The target is an SMI1 / KNR4 family protein from Methanobacterium.

Target sequence: MKESYPDQFMVSYENKKKSYLFNLKWEDTHLVLKELSDDQPDMQENITPTASEWLDFWHRMDEIGIWDWYGEYIMTCSDACMEGDEWEIHILYGDVRIESYGANSYPSTFREFVKSLEELTGVVIEFIQED

Starting minibinder sequence: GLRPRTPEQVDARAREVARRRGIDEATVRDFLRVAKAFVEIADSWRRRHGPEAARRVIERRGDYHALQLAFRHGLPLEDAQALFRELMAFYQDN

A model of the two together, with the target as the first chain:
């Protein structure tokens, strides 16, 4: 294991109402990014951040306090809310770990986490669109 | 870096580009929105990792977004790539 690379890294987001799925997963030596939606082709990209880019990401994770996020962020609501979004994060990096799942509810630093994913991948990510 | 643009400047550019390229203005505005977000990412990389890192991300990731926008708006890929490069330049500091 290299000190800059994760042991496990998987981020997923799905919004069934918008028919949108995002997945970012570390596959041995690179990230595989997938975006699926009705308004674009199935997009897939292999991304290999440098060691420096990974170390910067981990510094951002410490700053946002991701390691202290709760295991679940669930908004209890009617069946209509079951058609909203779901997200899931599994990260193991050295001796720190986060396994967190949410449905229509988010930790307060979720937007900063998404921004950090954009900066790690170079891909514009618009999970939660205003209005 | 990132060149700040007022809403009025964005509106004027969207109308001018839409007219010049024969493309629906809403489509140009979507390209502008994505181009701004992407240039912001590249500017962050420049500040944190230097100008070569910014050039690398533009080079490697620009076509990802152009392809996405081409499909979304029914444009030939070559036209979407050219439009995206132009609109990135609108937000880039020279």
């Amino acid at each position: 294991m290299k000190e800059s690379y994760p042991d496990q890294f998987m981020v997923s987001y799905e919004n069934k109402k918008k028919s949108y799925l995002f997945n970012l997963k570390w596959e041995d030596t690179h990230l595989v990014l997938k975006e699926l939606s009705d308004d674009q082709p199935d997009m897939q990209e292999n991304i290999t951040p440098t060691a420096s880019e990974w170390l910067d990401f981990w510094h951002r994770m410490d700053e946002i306090g991701i390691w202290d996020w709760y295991g679940e962020y669930i908004m209890t609501c009617s069946d209509a809310c079951m058609e909203g979004d779901e997200w899931e994060i599994h990260i193991l990096y050295g001796d720190v770990r986060i396994e967190s799942y949410g449905a229509n509810s988010y930790p307060s630093t979720f937007r900063e986490f998404v921004k950090s994913l954009e900066e790690l991948t170079g891909v514009v990510i618009e999970f939660i669109q205003e209005d | 870096g990132l060149r700040p643009r007022t809403p009025e400047q964005v509106d004027a550019r969207a109308r001018e580009v839409a007219r010049r390229r024969g493309i629906d203005e809403a489509t140009v505005r979507d390209f502008l929105r994505v181009a701004k977000a992407f240039v912001e990412i590249a500017d962050s990389w420049r500040r944190r990792h230097g100008p070569e890192a910014a050039r690398r991300v533009i080079e490697r990731r620009g076509d990802y977004h152009a392809l996405q926008l081409a499909f979304r708006h029914g444009l030939p890929l070559e036209d979407a790539q050219a439009l995206f490069r132009e609109l990135m330049a609108f937000y880039q500091d020279n």

Nothing here is measured: every structure and every effect on binding is a computed prediction.

What does H65Y do? His65, on the binder's third helix, rests against the target's Val123 and Val124 and hydrogen-bonds to the Val124 backbone. The change is predicted to impair binding severely. Tyrosine keeps those contacts and adds a bond to the backbone of target Gly122, but binder Tyr64 slips off target Leu33 and Glu45, and binder Arg56 loses its salt bridge to Glu53. The longer ring may fit only by displacing its neighbors, so histidine stays.

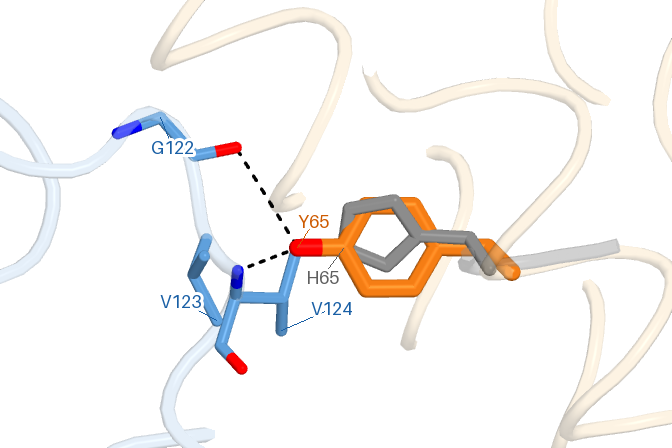
H65Y beside target Gly122, Val123 and Val124, with the old side chain in gray, the new one in orange and target residues in blue. In every panel, a dashed line is a polar contact in that particular model; the text goes by what most predictions agree on, which may be fewer bonds.

How does the design respond to R33S? Arg33, on the binder's second helix, forms a salt bridge with target Glu126. Predicted binding is essentially unchanged. Serine makes no lasting contact, and binder Asp30 now lies near the like-charged Glu126. The bridge seems to be worth little, as is common for pairs exposed to water. The working design keeps Arg33.

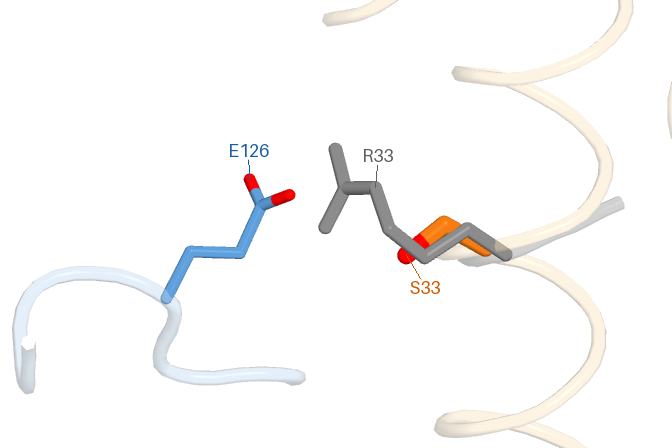
R33S with target Glu126.

What comes of R72Y? Binder Arg72, on the third helix, only grazes Asp39 and Gln40 in a target loop. Predicted binding is reduced. Tyrosine settles against Asp39, but the change also removes a positive charge facing an acidic surface, which may matter more than the added packing. It is not carried forward.

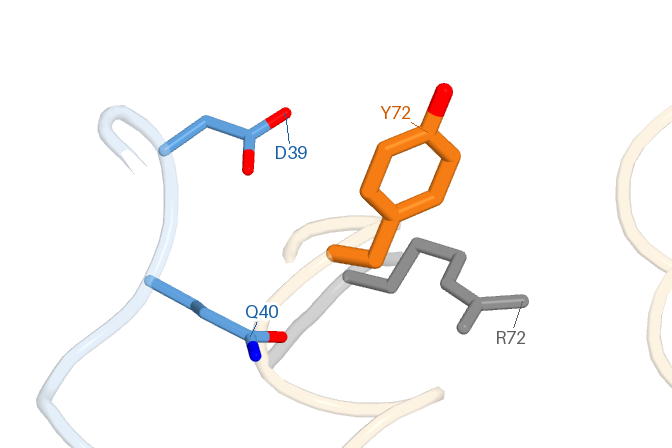
R72Y next to target Asp39 and Gln40.

What happens with Y64A? Tyr64, on the binder's third helix, lies across Leu33, Met43 and Glu45 of the target's strands and Val123 of a loop, and hydrogen-bonds to Glu35. Predicted binding is far weaker. The binder can no longer be placed on the target with confidence, so there are no new contacts to read. A methyl group presumably leaves bare the largely nonpolar patch that the ring covered. Tyr64 remains.

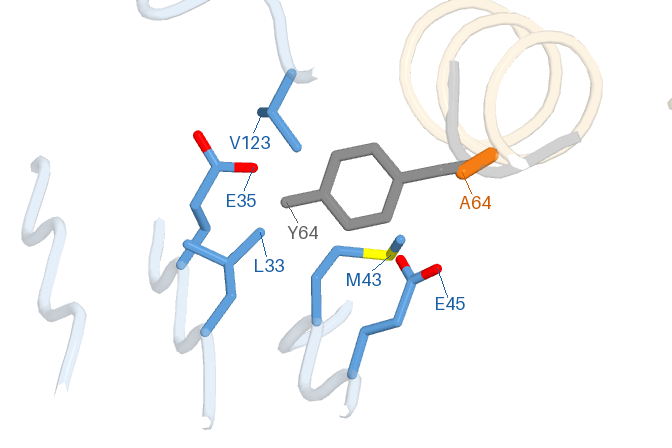
Y64A among target Leu33, Glu35, Met43, Glu45 and Val123.

How does I41F fare? From the binder's second helix, Ile41 nestles against Glu118, Gly122 and Val124, where a target helix runs into a loop. This change is predicted to diminish binding sharply, and it is dropped. No reliable bound arrangement emerges. Both side chains are hydrophobic, so the likely difficulty is shape: a broad, rigid ring may not fit where isoleucine does.

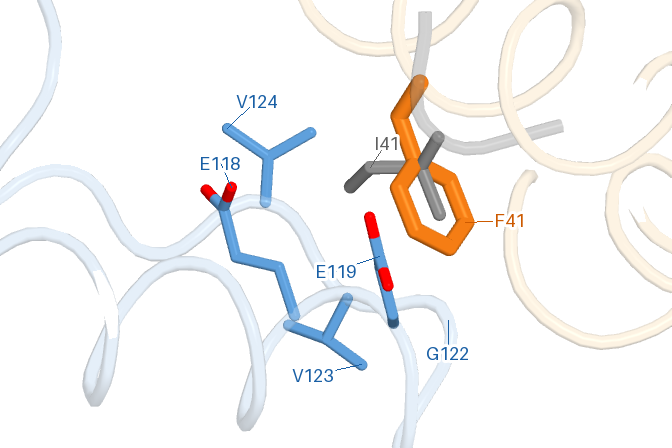
I41F with target Glu118, Glu119, Gly122, Val123 and Val124.

What is the effect of R61D? Binder Arg61, on the third helix, pairs with target Glu45 and leans on Ile47 and Gly122. Predicted binding falls steeply, and the binder's position becomes uncertain. Aspartate would put a negative charge near Glu45 and is too short to reproduce arginine's packing. Either could be responsible, since this change does both at once. The working design retains Arg61.

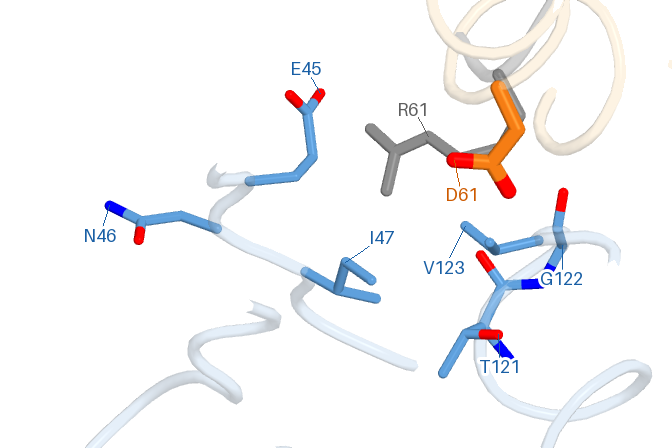
R61D laid onto the earlier design's pose, near target Glu45, Ile47 and Gly122.

Where does F71V lead? Phe71, on the binder's third helix, touches the target loop made of Asp39, Gln40 and Pro41. Predicted binding stays about the same. Valine gives up Asp39 but still meets Gln40 and Pro41, which suggests that a modest nonpolar side chain is enough here. With nothing gained, Phe71 stays in place.

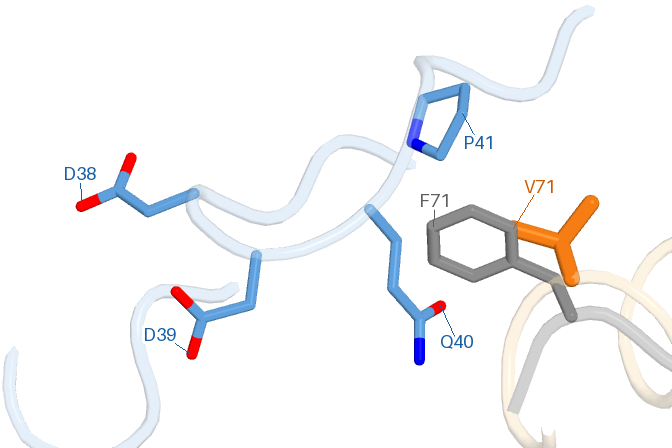
F71V beside the target loop from Asp38 to Pro41.

What about Y64G? This removes the binder side chain that covers target Leu33, Met43, Glu45 and Val123 and bonds to Glu35. The change is predicted to impair binding greatly. Glycine holds no steady contact, and nearby binder Leu67 also comes off Met43. Glycine may loosen the helix, but alanine suits helices and fares similarly, so the missing ring is the simpler explanation. Tyrosine is kept.

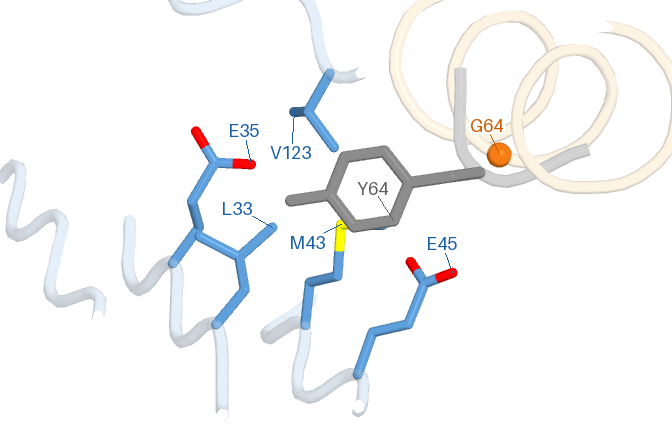
Y64G with target Leu33, Glu35, Met43, Glu45 and Val123.

How does H65T play out? Binder His65 again starts against target Val123 and Val124, bonded to the backbone of the latter. Predicted binding is much weaker, and the change is set aside. Threonine can form hydrogen bonds, but here it makes no stable contact and probably cannot reach the loop. Together with the tyrosine result, this suggests a site that needs something close to histidine's size and geometry.

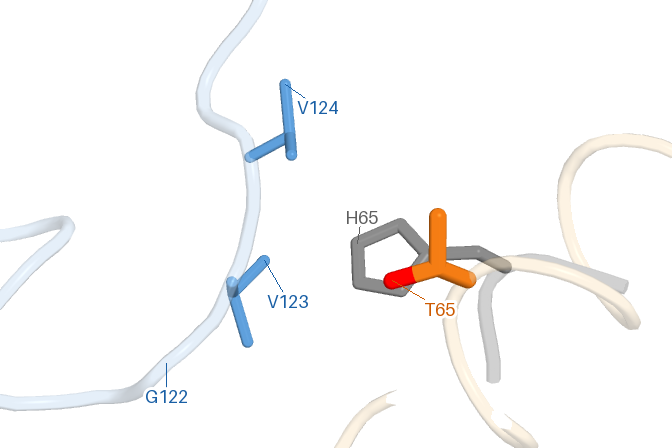
H65T next to target Gly122, Val123 and Val124.

What follows from I41V? The change takes one carbon from binder Ile41, which contacts target Glu118, Gly122 and Val124. It is predicted to diminish binding, though less than phenylalanine does. Valine holds on to Glu118 and Gly122 but loses Val124, while binder Trp45 picks up Gly122. That extra carbon appears to supply useful hydrophobic contact with Val124, and Ile41 stays.

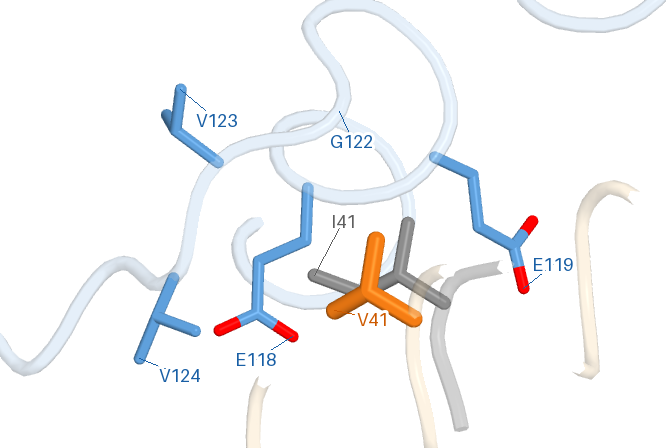
I41V with target Glu118, Glu119 and the stretch from Gly122 to Val124.

What does Y64F bring? It removes the hydroxyl through which binder Tyr64 bonds to target Glu35, leaving the ring that meets Leu33, Met43, Glu45 and Val123. Predicted binding is reduced, though less than with alanine or glycine. Phenylalanine still covers Met43, Glu45 and Val123, but both the Glu35 bond and the Leu33 contact disappear. The ring seems to do much of the work, and either loss could explain the shortfall. The change is not adopted.

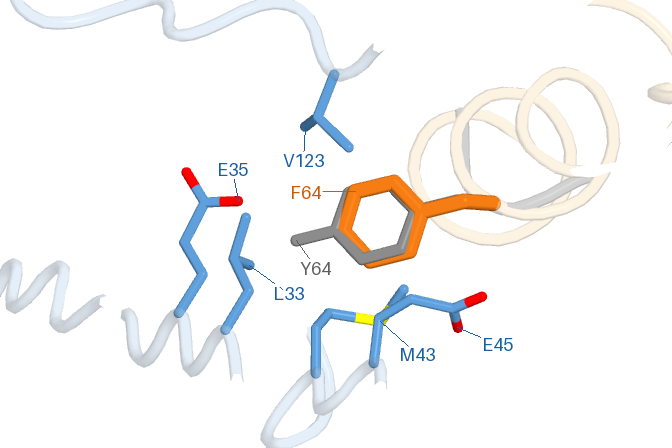
Y64F among target Leu33, Glu35, Met43, Glu45 and Val123.

How does the design take I41M? Binder Ile41, seated on target Glu118, Gly122 and Val124, gives way to an unbranched side chain of similar volume. Predicted binding drops a long way. Methionine touches only Gly122, and a new contact between binder Arg61 and target Val123 does not compensate. With phenylalanine and valine also falling short, the site seems to favor isoleucine's particular combination of branching and length. The working design is left as it is.

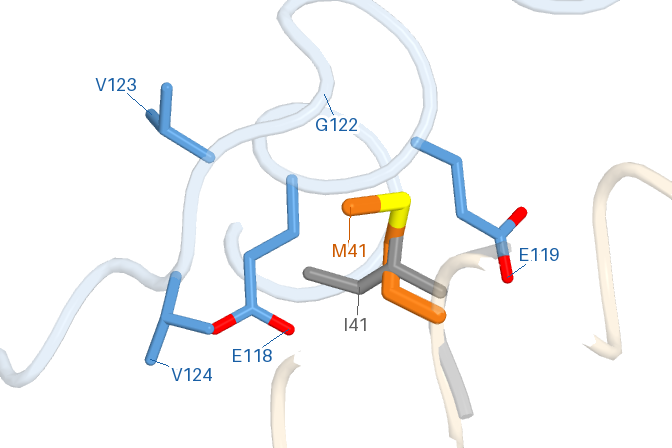
I41M near target Glu118, Glu119, Gly122, Val123 and Val124.

What happens with G62T? Gly62 sits in the binder's third helix and has no steady contact with the target. The change is predicted to improve binding, and it enters the working design. Threonine makes no lasting contact either. Elsewhere, binder Arg60 gains a salt bridge to target Glu45 while binder Arg56 loses its bridge to Glu53, a trade that does not clearly explain the result. Replacing a flexible glycine may steady the helix that carries Arg61, Tyr64 and His65.

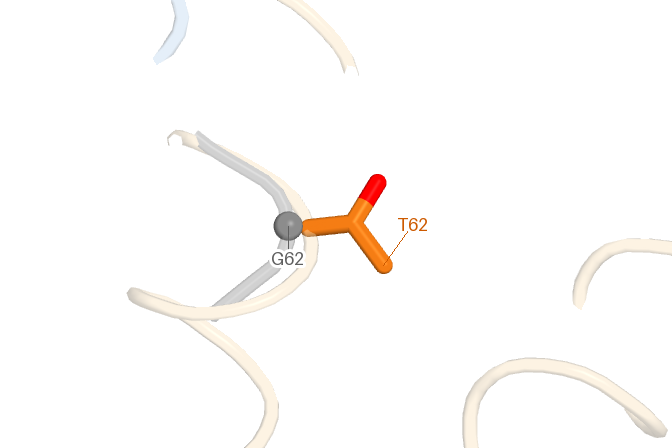
G62T, with no target residue close enough to be drawn.

What is the result of Y64Q? In the working design, now carrying Thr62, Tyr64 bonds to target Glu35 and lies on Met43, Glu45 and Val123. Predicted binding is greatly reduced. Glutamine finds a hydrogen bond to Glu45 but loses the ring's packing. Binder His65 also leaves Val123 and binder Leu67 leaves Met43, although Arg61 and Phe71 pick up contacts. A polar link evidently cannot stand in for a broad aromatic surface, and Tyr64 stays.

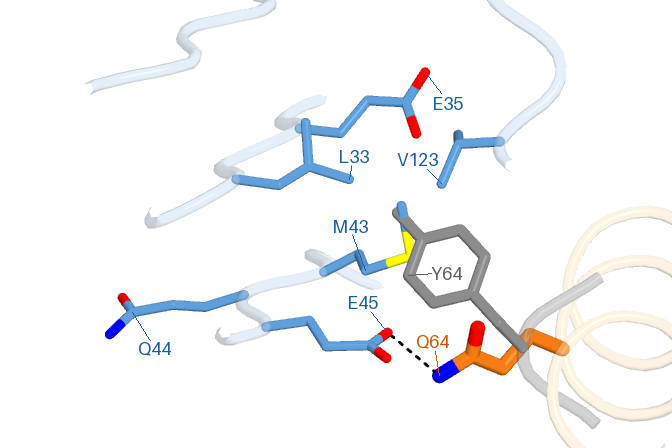
Y64Q with target Leu33, Glu35, Met43, Gln44, Glu45 and Val123.

How does Q68R turn out? Gln68, on the binder's third helix, hydrogen-bonds to target Glu35. The change is predicted to boost binding. Arginine forms salt bridges with Glu35 and Glu126, lies against Gln40 and Glu126, and bonds to the Val124 backbone. Binder His49 also gains a bond to target Ser52, while Arg60's bridge to Glu45 goes. Length and positive charge probably let arginine span acidic groups on separate parts of the target. Arg68 joins Thr62 in the working design.

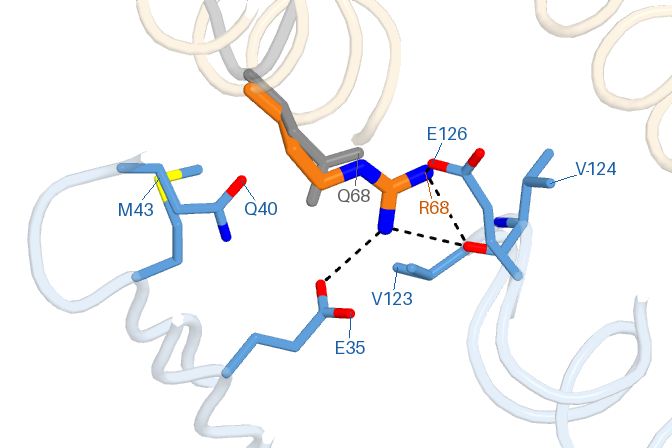
Q68R among target Glu35, Gln40, Met43, Val123, Val124 and Glu126.

What does D30S do? Asp30, on the binder's second helix, lies close to target Glu126, and both are negative. Predicted binding is more or less unchanged. Serine removes the like-charge pairing and makes no steady contact of its own. Any repulsion may already be softened by water or by nearby arginines, and Asp30 is retained.

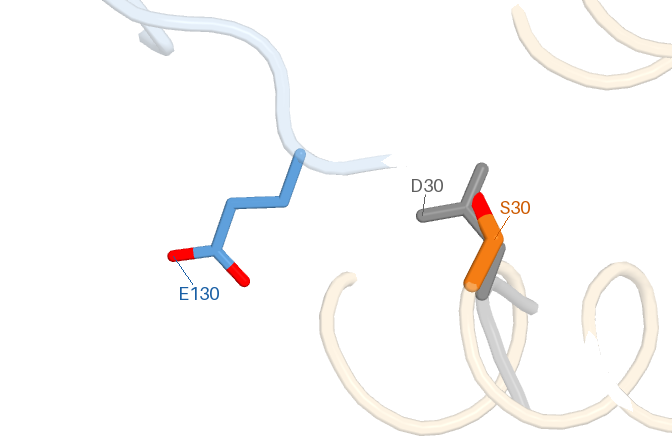
D30S shown with target Glu130.

How does Y64F behave with Thr62 and Arg68 present? Binder Tyr64 here covers target Leu33, Met43, Glu45 and Val123 and bonds to Glu35. This time predicted binding holds about level. Phenylalanine loses the hydrogen bond but keeps all the packing, including Leu33. Farther away, binder His49 loses its bond to Ser52 and binder Asp30 is no longer close to Glu126. The hydroxyl may be dispensable because Arg68 engages Glu35, or because the ring stays better seated; this comparison cannot separate the two. The working design keeps tyrosine.

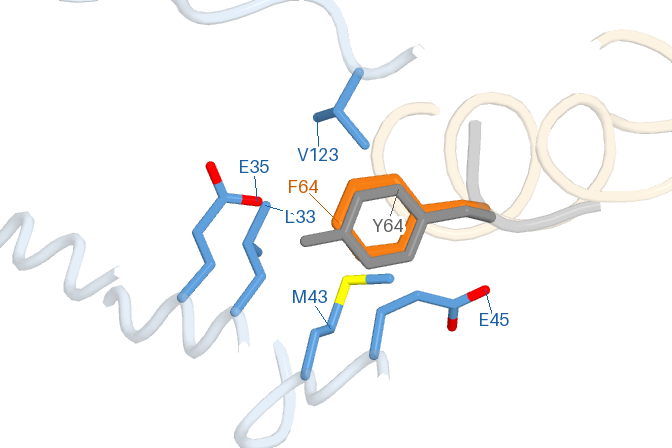
Y64F in the design carrying Thr62 and Arg68, with target Leu33, Glu35, Met43, Glu45 and Val123.

The best design overall carries G62T and Q68R. Its predicted binding is much stronger than that of the starting design, and its interface is modelled with confidence.

Final sequence: GLRPRTPEQVDARAREVARRRGIDEATVRDFLRVAKAFVEIADSWRRRHGPEAARRVIERRTDYHALRLAFRHGLPLEDAQALFRELMAFYQDN

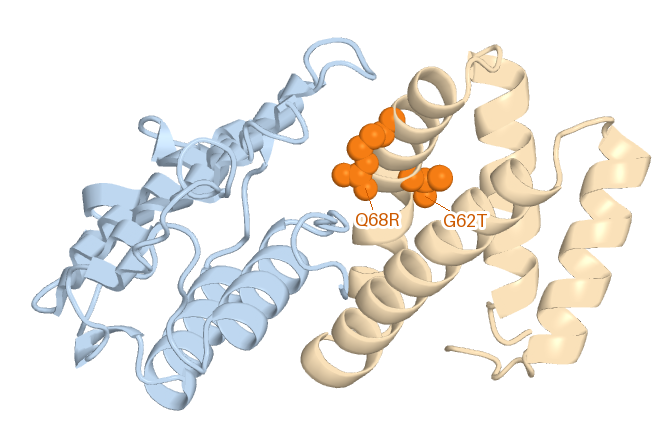
The whole final complex, with the target in pale blue, the binder in pale orange and the changed side chains as orange spheres.

For this target, the predictions favor a closely fitted core surrounded by positive charge. Binder position 64 wants an aromatic ring over target Leu33, Met43 and Val123, with tyrosine the safer choice and phenylalanine comparable once Thr62 and Arg68 are present. Isoleucine at 41 and histidine at 65 suit the target's Gly122 to Val124 loop better than any replacement tried. Arginine is favored at 61, facing Glu45, and at 68, between Glu35 and Glu126, and it does better than tyrosine at 72. Threonine is preferred to glycine at 62, apparently for indirect reasons. Binder Ser44, Trp45, Arg48 and His49 meet the target's helices around Glu53, Asp56 and Glu119, but their importance is untested.

Binder positions 30, 33 and 71 tolerate the smaller residues tried. The changes the predictions advise against are losing the ring at 64, altering size or shape at 41 and 65, and placing an acidic side chain at 61.